# Substitutions in a minibinder against a Photorhabdus spore coat protein U domain

The target is a spore coat protein U domain-containing protein from Photorhabdus.

Target sequence: MKGLRIWLMLPVLLLSGFNASAAYEECSLSDISIKSFKVNVVKYKWGDIDLKGAGTLLNKCNTPVGVQLKLSAYDSAGNAVLVDDFWPASINNIPPGEYDFSILSGTDGNEDMKTFKLIPISVKKWGS

Starting minibinder sequence: MDLFQVFQIFLRRFRRRYAGSRKGQEVKALMQQLSVEALFELYKALKAASDDEDVIFEPFFEYIARLNQ

All structures and effects on binding described here come from computational prediction, not from laboratory measurement.

## 1. Leucine at position 8

Leucine in place of the binder's Gln8 yields a candidate predicted to grip the target far less firmly than the starting sequence. Gln8, in helix 1, lies against target Phe86 and Trp87 and hydrogen-bonds to the Trp87 backbone. A leucine side chain cannot form that bond, which may explain why no reliable binding pose emerges.

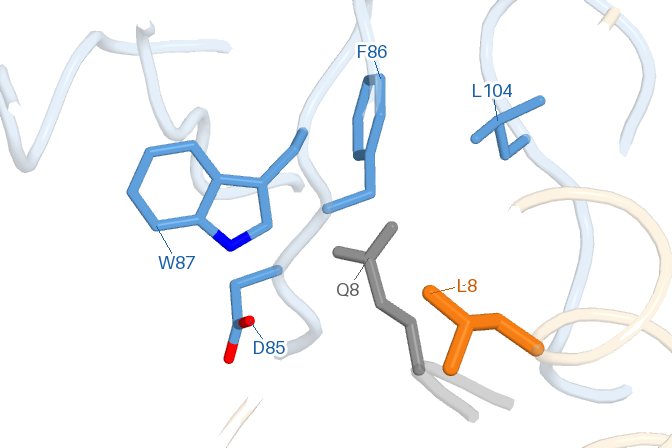
Leucine (orange) replaces Gln8 (gray) near target Asp85, Phe86, Trp87 and Leu104 (blue). Here and below, any dashes link polar atoms that lie close in one sampled model; the text goes by what most predictions agree on, which may be fewer bonds.

## 2. Lysine at position 15

With lysine in place of Arg15, the candidate is a stronger predicted binder and becomes the parent sequence for further substitutions. The helix 1 arginine forms a salt bridge with target Asp85, whereas lysine keeps the positive charge but only grazes that residue. These contacts do not explain the gain.

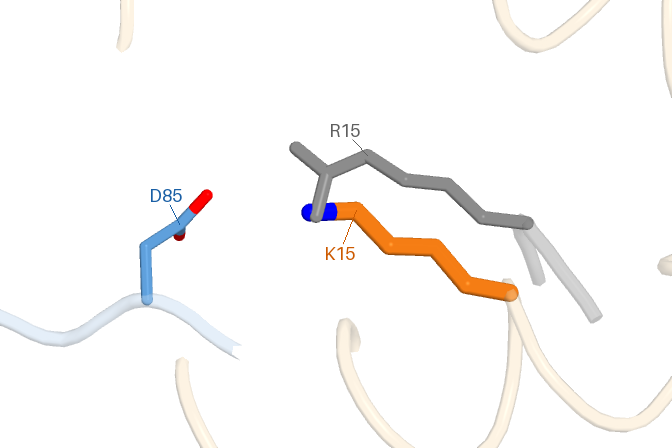
Lysine replaces Arg15 beside target Asp85.

## 3. Valine at position 4

Carrying valine in place of Phe4, the binder is expected to attach far less firmly. The phenylalanine ring extends from helix 1 to meet target Trp87, Ser90, Ile91 and Trp126. Valine is probably too small to cover this largely hydrophobic patch, and the candidate cannot be placed with confidence.

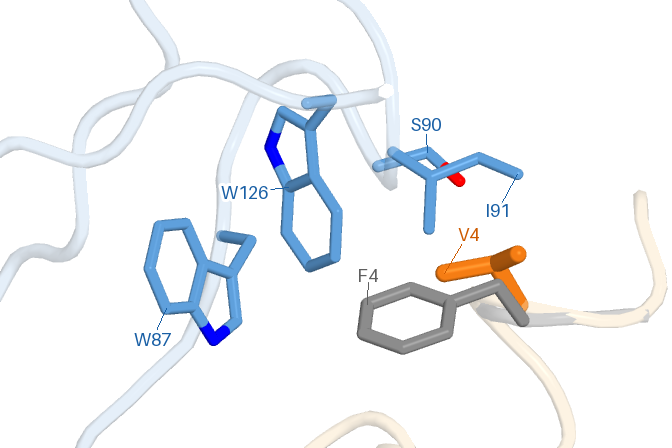
Valine in place of Phe4, overlaid on the parent pose, with target Trp87, Ser90, Ile91 and Trp126.

## 4. Leucine at position 2 and isoleucine at position 8

Leucine in place of Asp2 and isoleucine in place of Gln8 yield a far weaker predicted grip than the parent sequence has. Both remove hydrogen-bonding groups: Asp2, in a loop, bonds to target Ser90, and Gln8 to the backbone of target Trp87. No dependable pose results, and this candidate cannot separate the two effects.

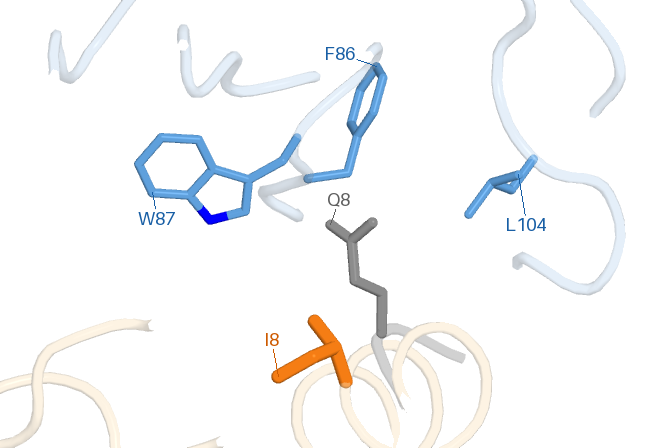
Isoleucine in place of Gln8, overlaid on the parent pose, with target Phe86, Trp87 and Leu104.

## 5. Proline at position 36 and glutamate at position 45

The variant with proline in place of Val36 and glutamate in place of Ala45 is a stronger binder in the model, and both helix 3 substitutions are kept. Val36 rests against target Trp126, while the proline ring also reaches target Lys124. Position 45 makes no lasting target contact before or after, and binder Gln5 loses its packing with target Leu104. Proline is the likelier contributor, but its effect is not isolated.

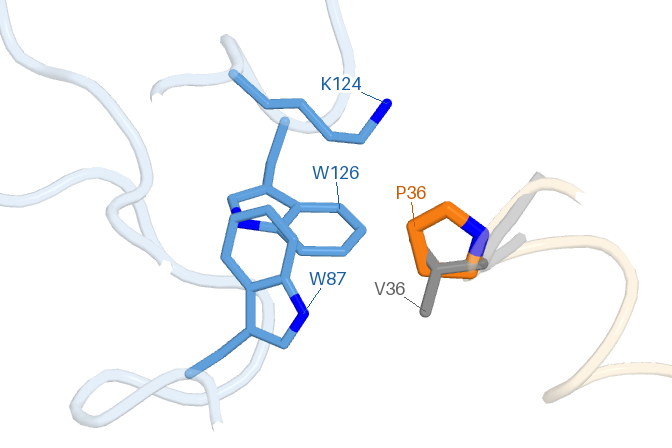
Proline replaces Val36 near target Trp87, Lys124 and Trp126.

## 6. Leucine at position 36

With leucine in place of Pro36, the binder is predicted to attach far less firmly. Proline's fit against target Lys124 and Trp126 gives way to an uncertain pose. Since valine and proline are both accommodated, the longer leucine may be too bulky here.

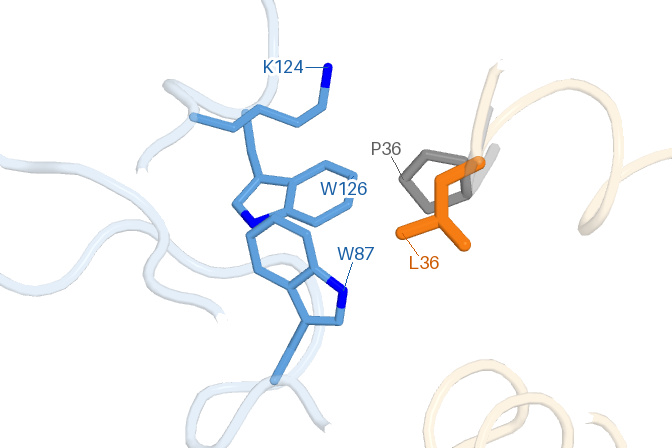
Leucine replaces Pro36 near target Trp87, Lys124 and Trp126.

## 7. Proline at position 12

Proline in place of Arg12 yields a candidate with a much looser computed hold on the target. Arg12 lies against target Asp84 and Ser105, forming a salt bridge with the former and a hydrogen bond to the backbone of target Leu104. Proline offers neither bond and probably distorts helix 1, consistent with the lack of a reliable pose.

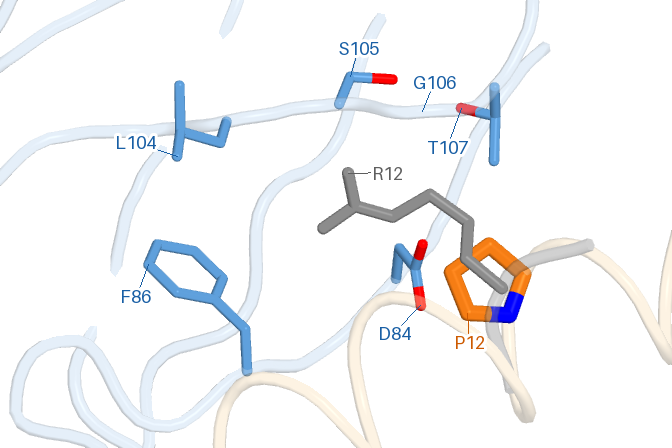
Proline in place of Arg12, overlaid on the parent pose, with target Asp84, Phe86 and Leu104 to Thr107.

## 8. Isoleucine at position 8

As a single substitution, isoleucine in place of Gln8 makes a far weaker predicted binder. The complex is uncertain even with binder Asp2 intact, so this substitution could by itself account for candidate 4. Hydrophobic bulk apparently cannot replace the hydrogen bond to the backbone of target Trp87.

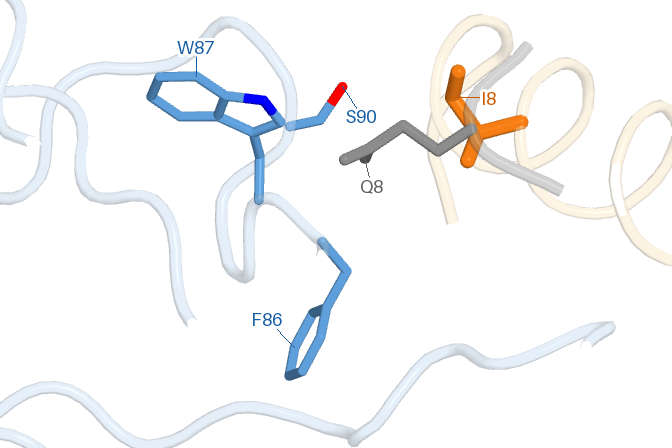
Isoleucine replaces Gln8 near target Phe86, Trp87 and Ser90.

## 9. Asparagine at position 8

Carrying asparagine in place of Gln8, the binder is expected to attach much less firmly, and no credible pose is found. Asparagine retains the amide but is one methylene shorter. This suggests that reach also matters for bonding to the backbone of target Trp87 and meeting target Phe86.

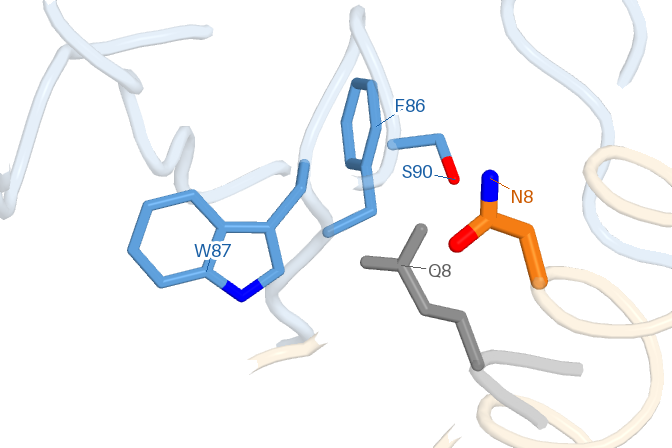
Asparagine replaces Gln8 near target Phe86, Trp87 and Ser90.

## 10. Phenylalanine at position 12 and glutamine at position 37

Phenylalanine in place of Arg12 and glutamine in place of Glu37 yield a binder predicted to grip less firmly. Their respective salt bridges to target Asp84 and Lys124 disappear, and the pose shifts. Phe12 meets target Leu82, Asp84 and Thr107, while position 37, in helix 3, moves from target Trp126 to Ile91. Binder Leu11 and Pro36 gain contact with target Trp87, but Pro36 leaves target Lys124 and binder Asp2 loses its bond to target Ser90. The decline cannot be assigned to either substitution alone.

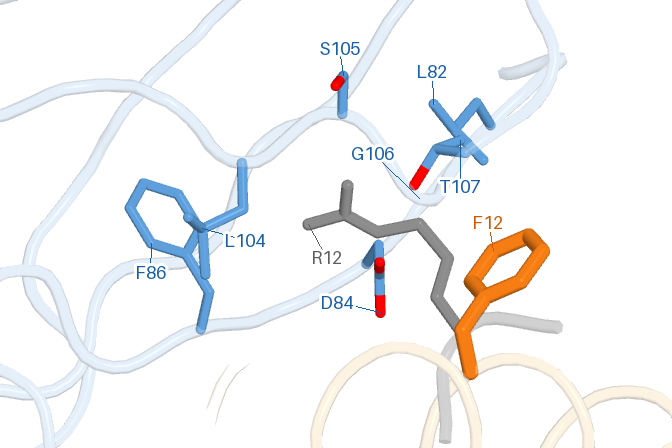
Phenylalanine replaces Arg12 among target residues including Leu82, Asp84 and Thr107.

## 11. Glutamate at positions 8 and 13

The variant with glutamate in place of both Gln8 and Arg13 is modelled as a far weaker binder, with no trustworthy pose. Glu8 lacks the amide donor that probably bonds to target Trp87, whereas Arg13 only brushes target Gly106 and Thr107. Added negative charge on helix 1 may also repel target Asp84 and Asp85, but the individual contributions are unresolved.

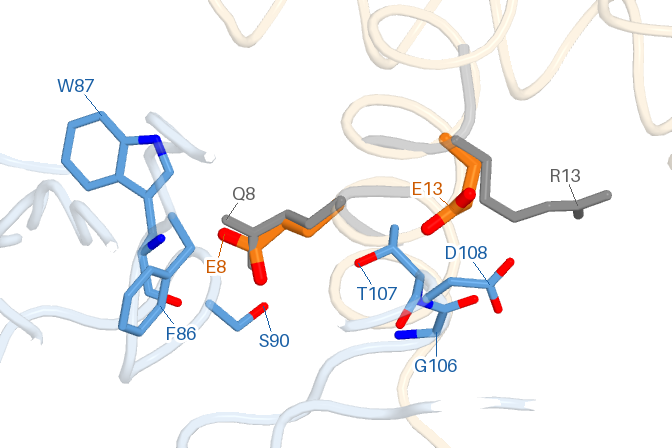
Glutamates in place of Gln8 and Arg13, overlaid on the parent pose, with target residues including Trp87, Gly106 and Thr107.

## 12. Methionine at position 12

With methionine in place of Arg12, the binder is predicted to attach far more firmly, and it becomes the parent sequence. Methionine gives up arginine's salt bridge and backbone hydrogen bond but nestles among target Asp84, Phe86, Leu104, Ser105 and Gly106. Binder Gln8 and Ile9 now reach target Leu104, and binder Arg16 takes over the salt bridge to Asp84. The flexible, nonpolar chain seems to fill this site better while a neighbour supplies the charge.

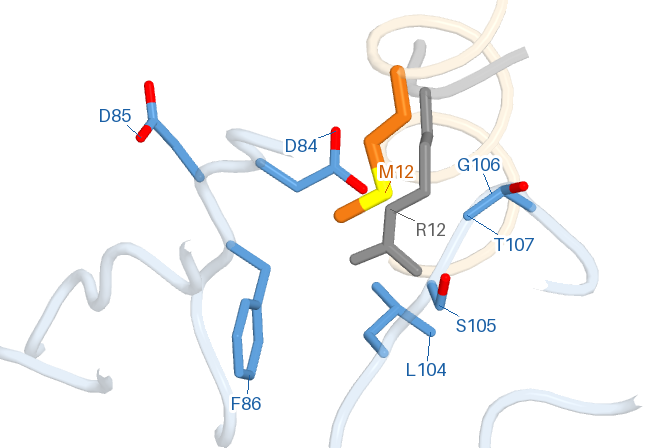
Methionine replaces Arg12 between target Asp84 to Phe86 and Leu104 to Thr107.

## 13. Tyrosine at position 4 and arginine at position 12

Tyrosine in place of Phe4 and arginine in place of Met12 yield a far weaker computed grip. Tyr4 keeps the same partners as phenylalanine. Arg12 regains its bonds to target Asp84 and Leu104 but lacks methionine's contact with target Phe86. Binder Ile9 also parts from Leu104, and binder Arg16 loses a hydrogen bond to the backbone of target Gly106. Reversing the previous gain may suffice to explain this, leaving tyrosine's own effect unknown.

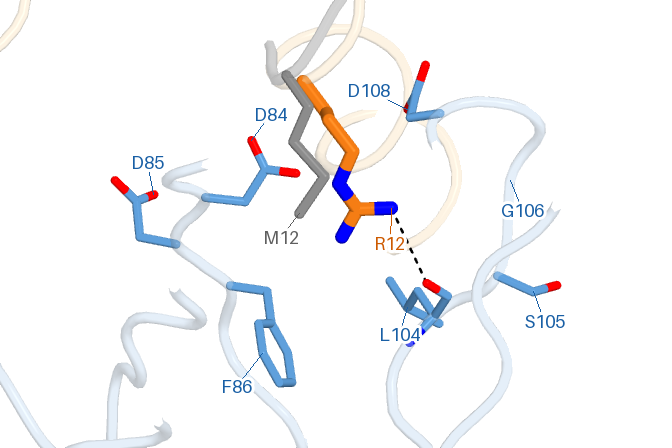
Arginine replaces Met12 among target residues including Asp84, Phe86 and Leu104.

## 14. Leucine at position 13

The candidate with leucine in place of Arg13 is a much weaker predicted binder. Arg13, in helix 1, only skims target Gly106, yet with leucine the binder adopts a different pose, in which position 13 has no stable partner. So slight a contact does not explain so large a loss.

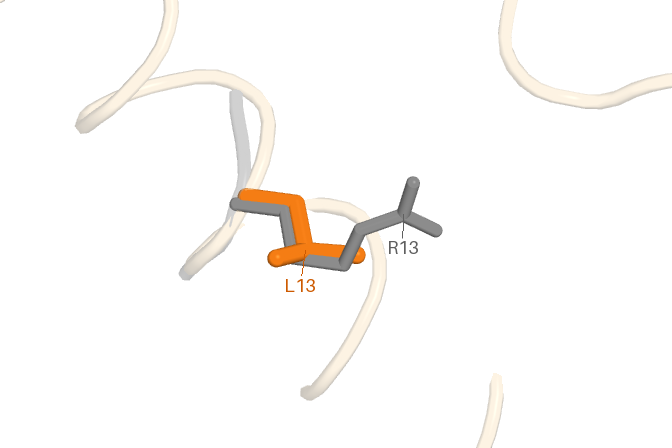
Leucine in place of Arg13, with the parent binder overlaid on the new pose.

## 15. Tyrosine at position 5

Carrying tyrosine in place of Gln5, the binder is expected to attach far less firmly. The helix 1 glutamine sits at the fringe of target Pro88, Ser90 and Leu104, whereas tyrosine presses against Leu104. The closer contact does not account for the loss, although the ring may be awkward to accommodate.

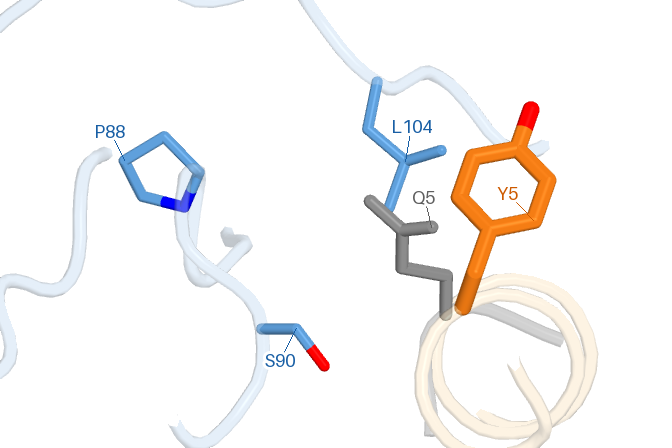
Tyrosine replaces Gln5 near target Pro88, Ser90 and Leu104.

## 16. Glutamine at position 16

Glutamine in place of Arg16 yields a binder predicted to grip much less firmly. From helix 1, Arg16 pairs with target Asp84, hydrogen-bonds to the backbone of target Gly106 and leans on target Thr107. The shorter, neutral glutamine sustains none of these contacts and the pose changes, suggesting that arginine helps anchor the helix.

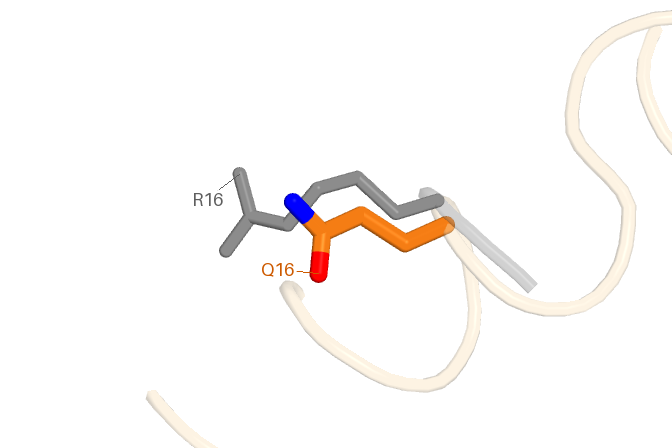
Glutamine in place of Arg16, with the parent binder overlaid on the new pose.

## 17. Phenylalanine at position 12

With phenylalanine in place of Met12, the candidate is a far weaker binder in the model. On the target, the ring retains Asp84, Phe86 and Leu104 and adds Asp85, but loses Ser105 and Gly106. A rigid ring probably follows this loop less well than methionine does, so hydrophobicity alone seems insufficient.

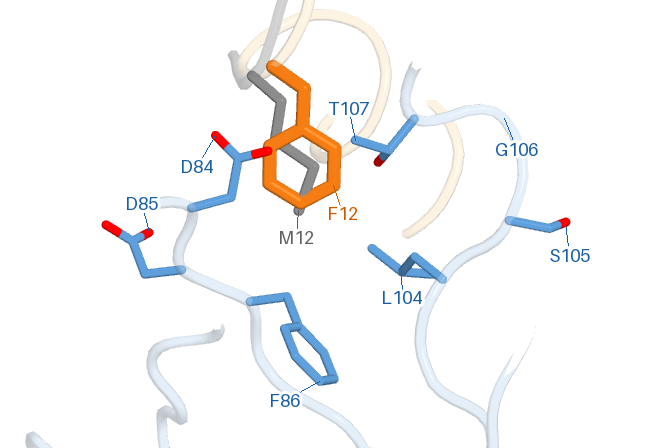
Phenylalanine replaces Met12 between target Asp84 to Phe86 and Leu104 to Thr107.

## 18. Arginine at position 12 and phenylalanine at position 46

Carrying arginine in place of Met12 and phenylalanine in place of Leu46, the binder is predicted to attach far less firmly. Arg12 bonds to target Asp84 and the Asp85 backbone but lacks methionine's broad packing. Target Leu104 gains binder Gln5 while losing Gln8 and Ile9, and binder Arg16 no longer bonds to target Gly106. Position 46, in helix 3, has no steady target partner in either form, so losing methionine is the likelier cause.

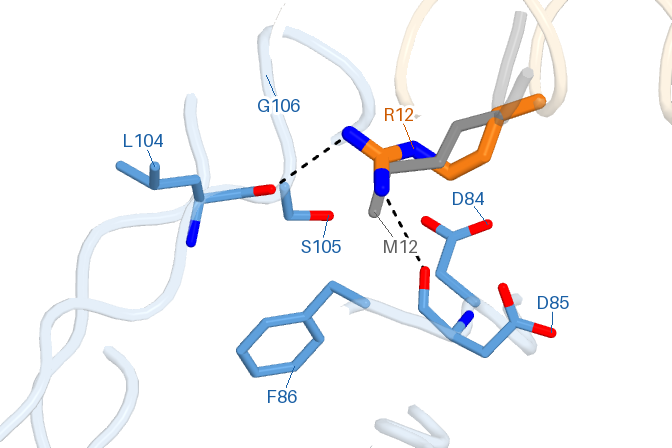
Arginine replaces Met12 near target Asp84 to Phe86 and Leu104 to Gly106.

## 19. Glutamine at position 59

Glutamine in place of Pro59 yields a binder expected to grip about as firmly as the parent sequence, which is retained. Neither residue at this helix 4 position makes a persistent target contact, consistent with the neutral result.

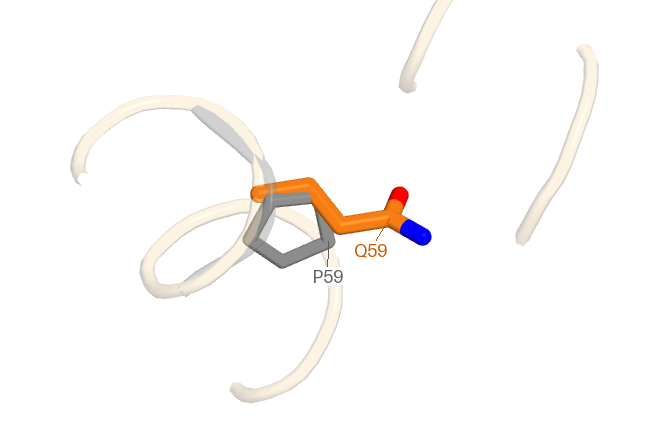
Glutamine replaces Pro59, with no target residue near enough to show.

## Final design and target preferences

Candidate 12 is the best overall, with far stronger predicted binding than the starting sequence and a confidently modelled interface. It carries the substituted residues Met12, Lys15, Pro36 and Glu45.

Final sequence: MDLFQVFQIFLMRFKRRYAGSRKGQEVKALMQQLSPEALFELYKELKAASDDEDVIFEPFFEYIARLNQ

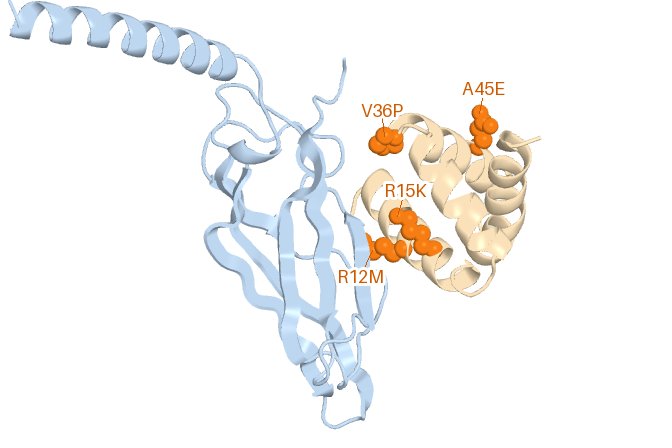
The final complex, with the target in pale blue, the binder in pale orange and the substituted side chains as orange spheres.

The predictions favor an interface built around helix 1. Position 4 suits an aromatic ring over target Trp87, Ile91 and Trp126. Position 8 appears to need both the amide and the length of glutamine to bond to the Trp87 backbone. Position 12 does best with flexible, nonpolar methionine between target Phe86 and the Leu104 to Gly106 loop, with binder Ile9 alongside.

Around this core, the favored design matches the target's charges: binder Lys15, Arg16 and Glu37 form salt bridges in the final model with target Asp85, Asp84 and Lys124, respectively. The binder's compact Pro36 rests on target Lys124 and Trp126, and its Asp2 hydrogen-bonds to target Ser90.

On the binder, the predictions disfavor shrinking Phe4 to valine, making Gln8 shorter or aliphatic, and placing proline, phenylalanine or arginine at position 12. They also argue against tyrosine at 5, leucine at 13 or 36, and glutamine at 16.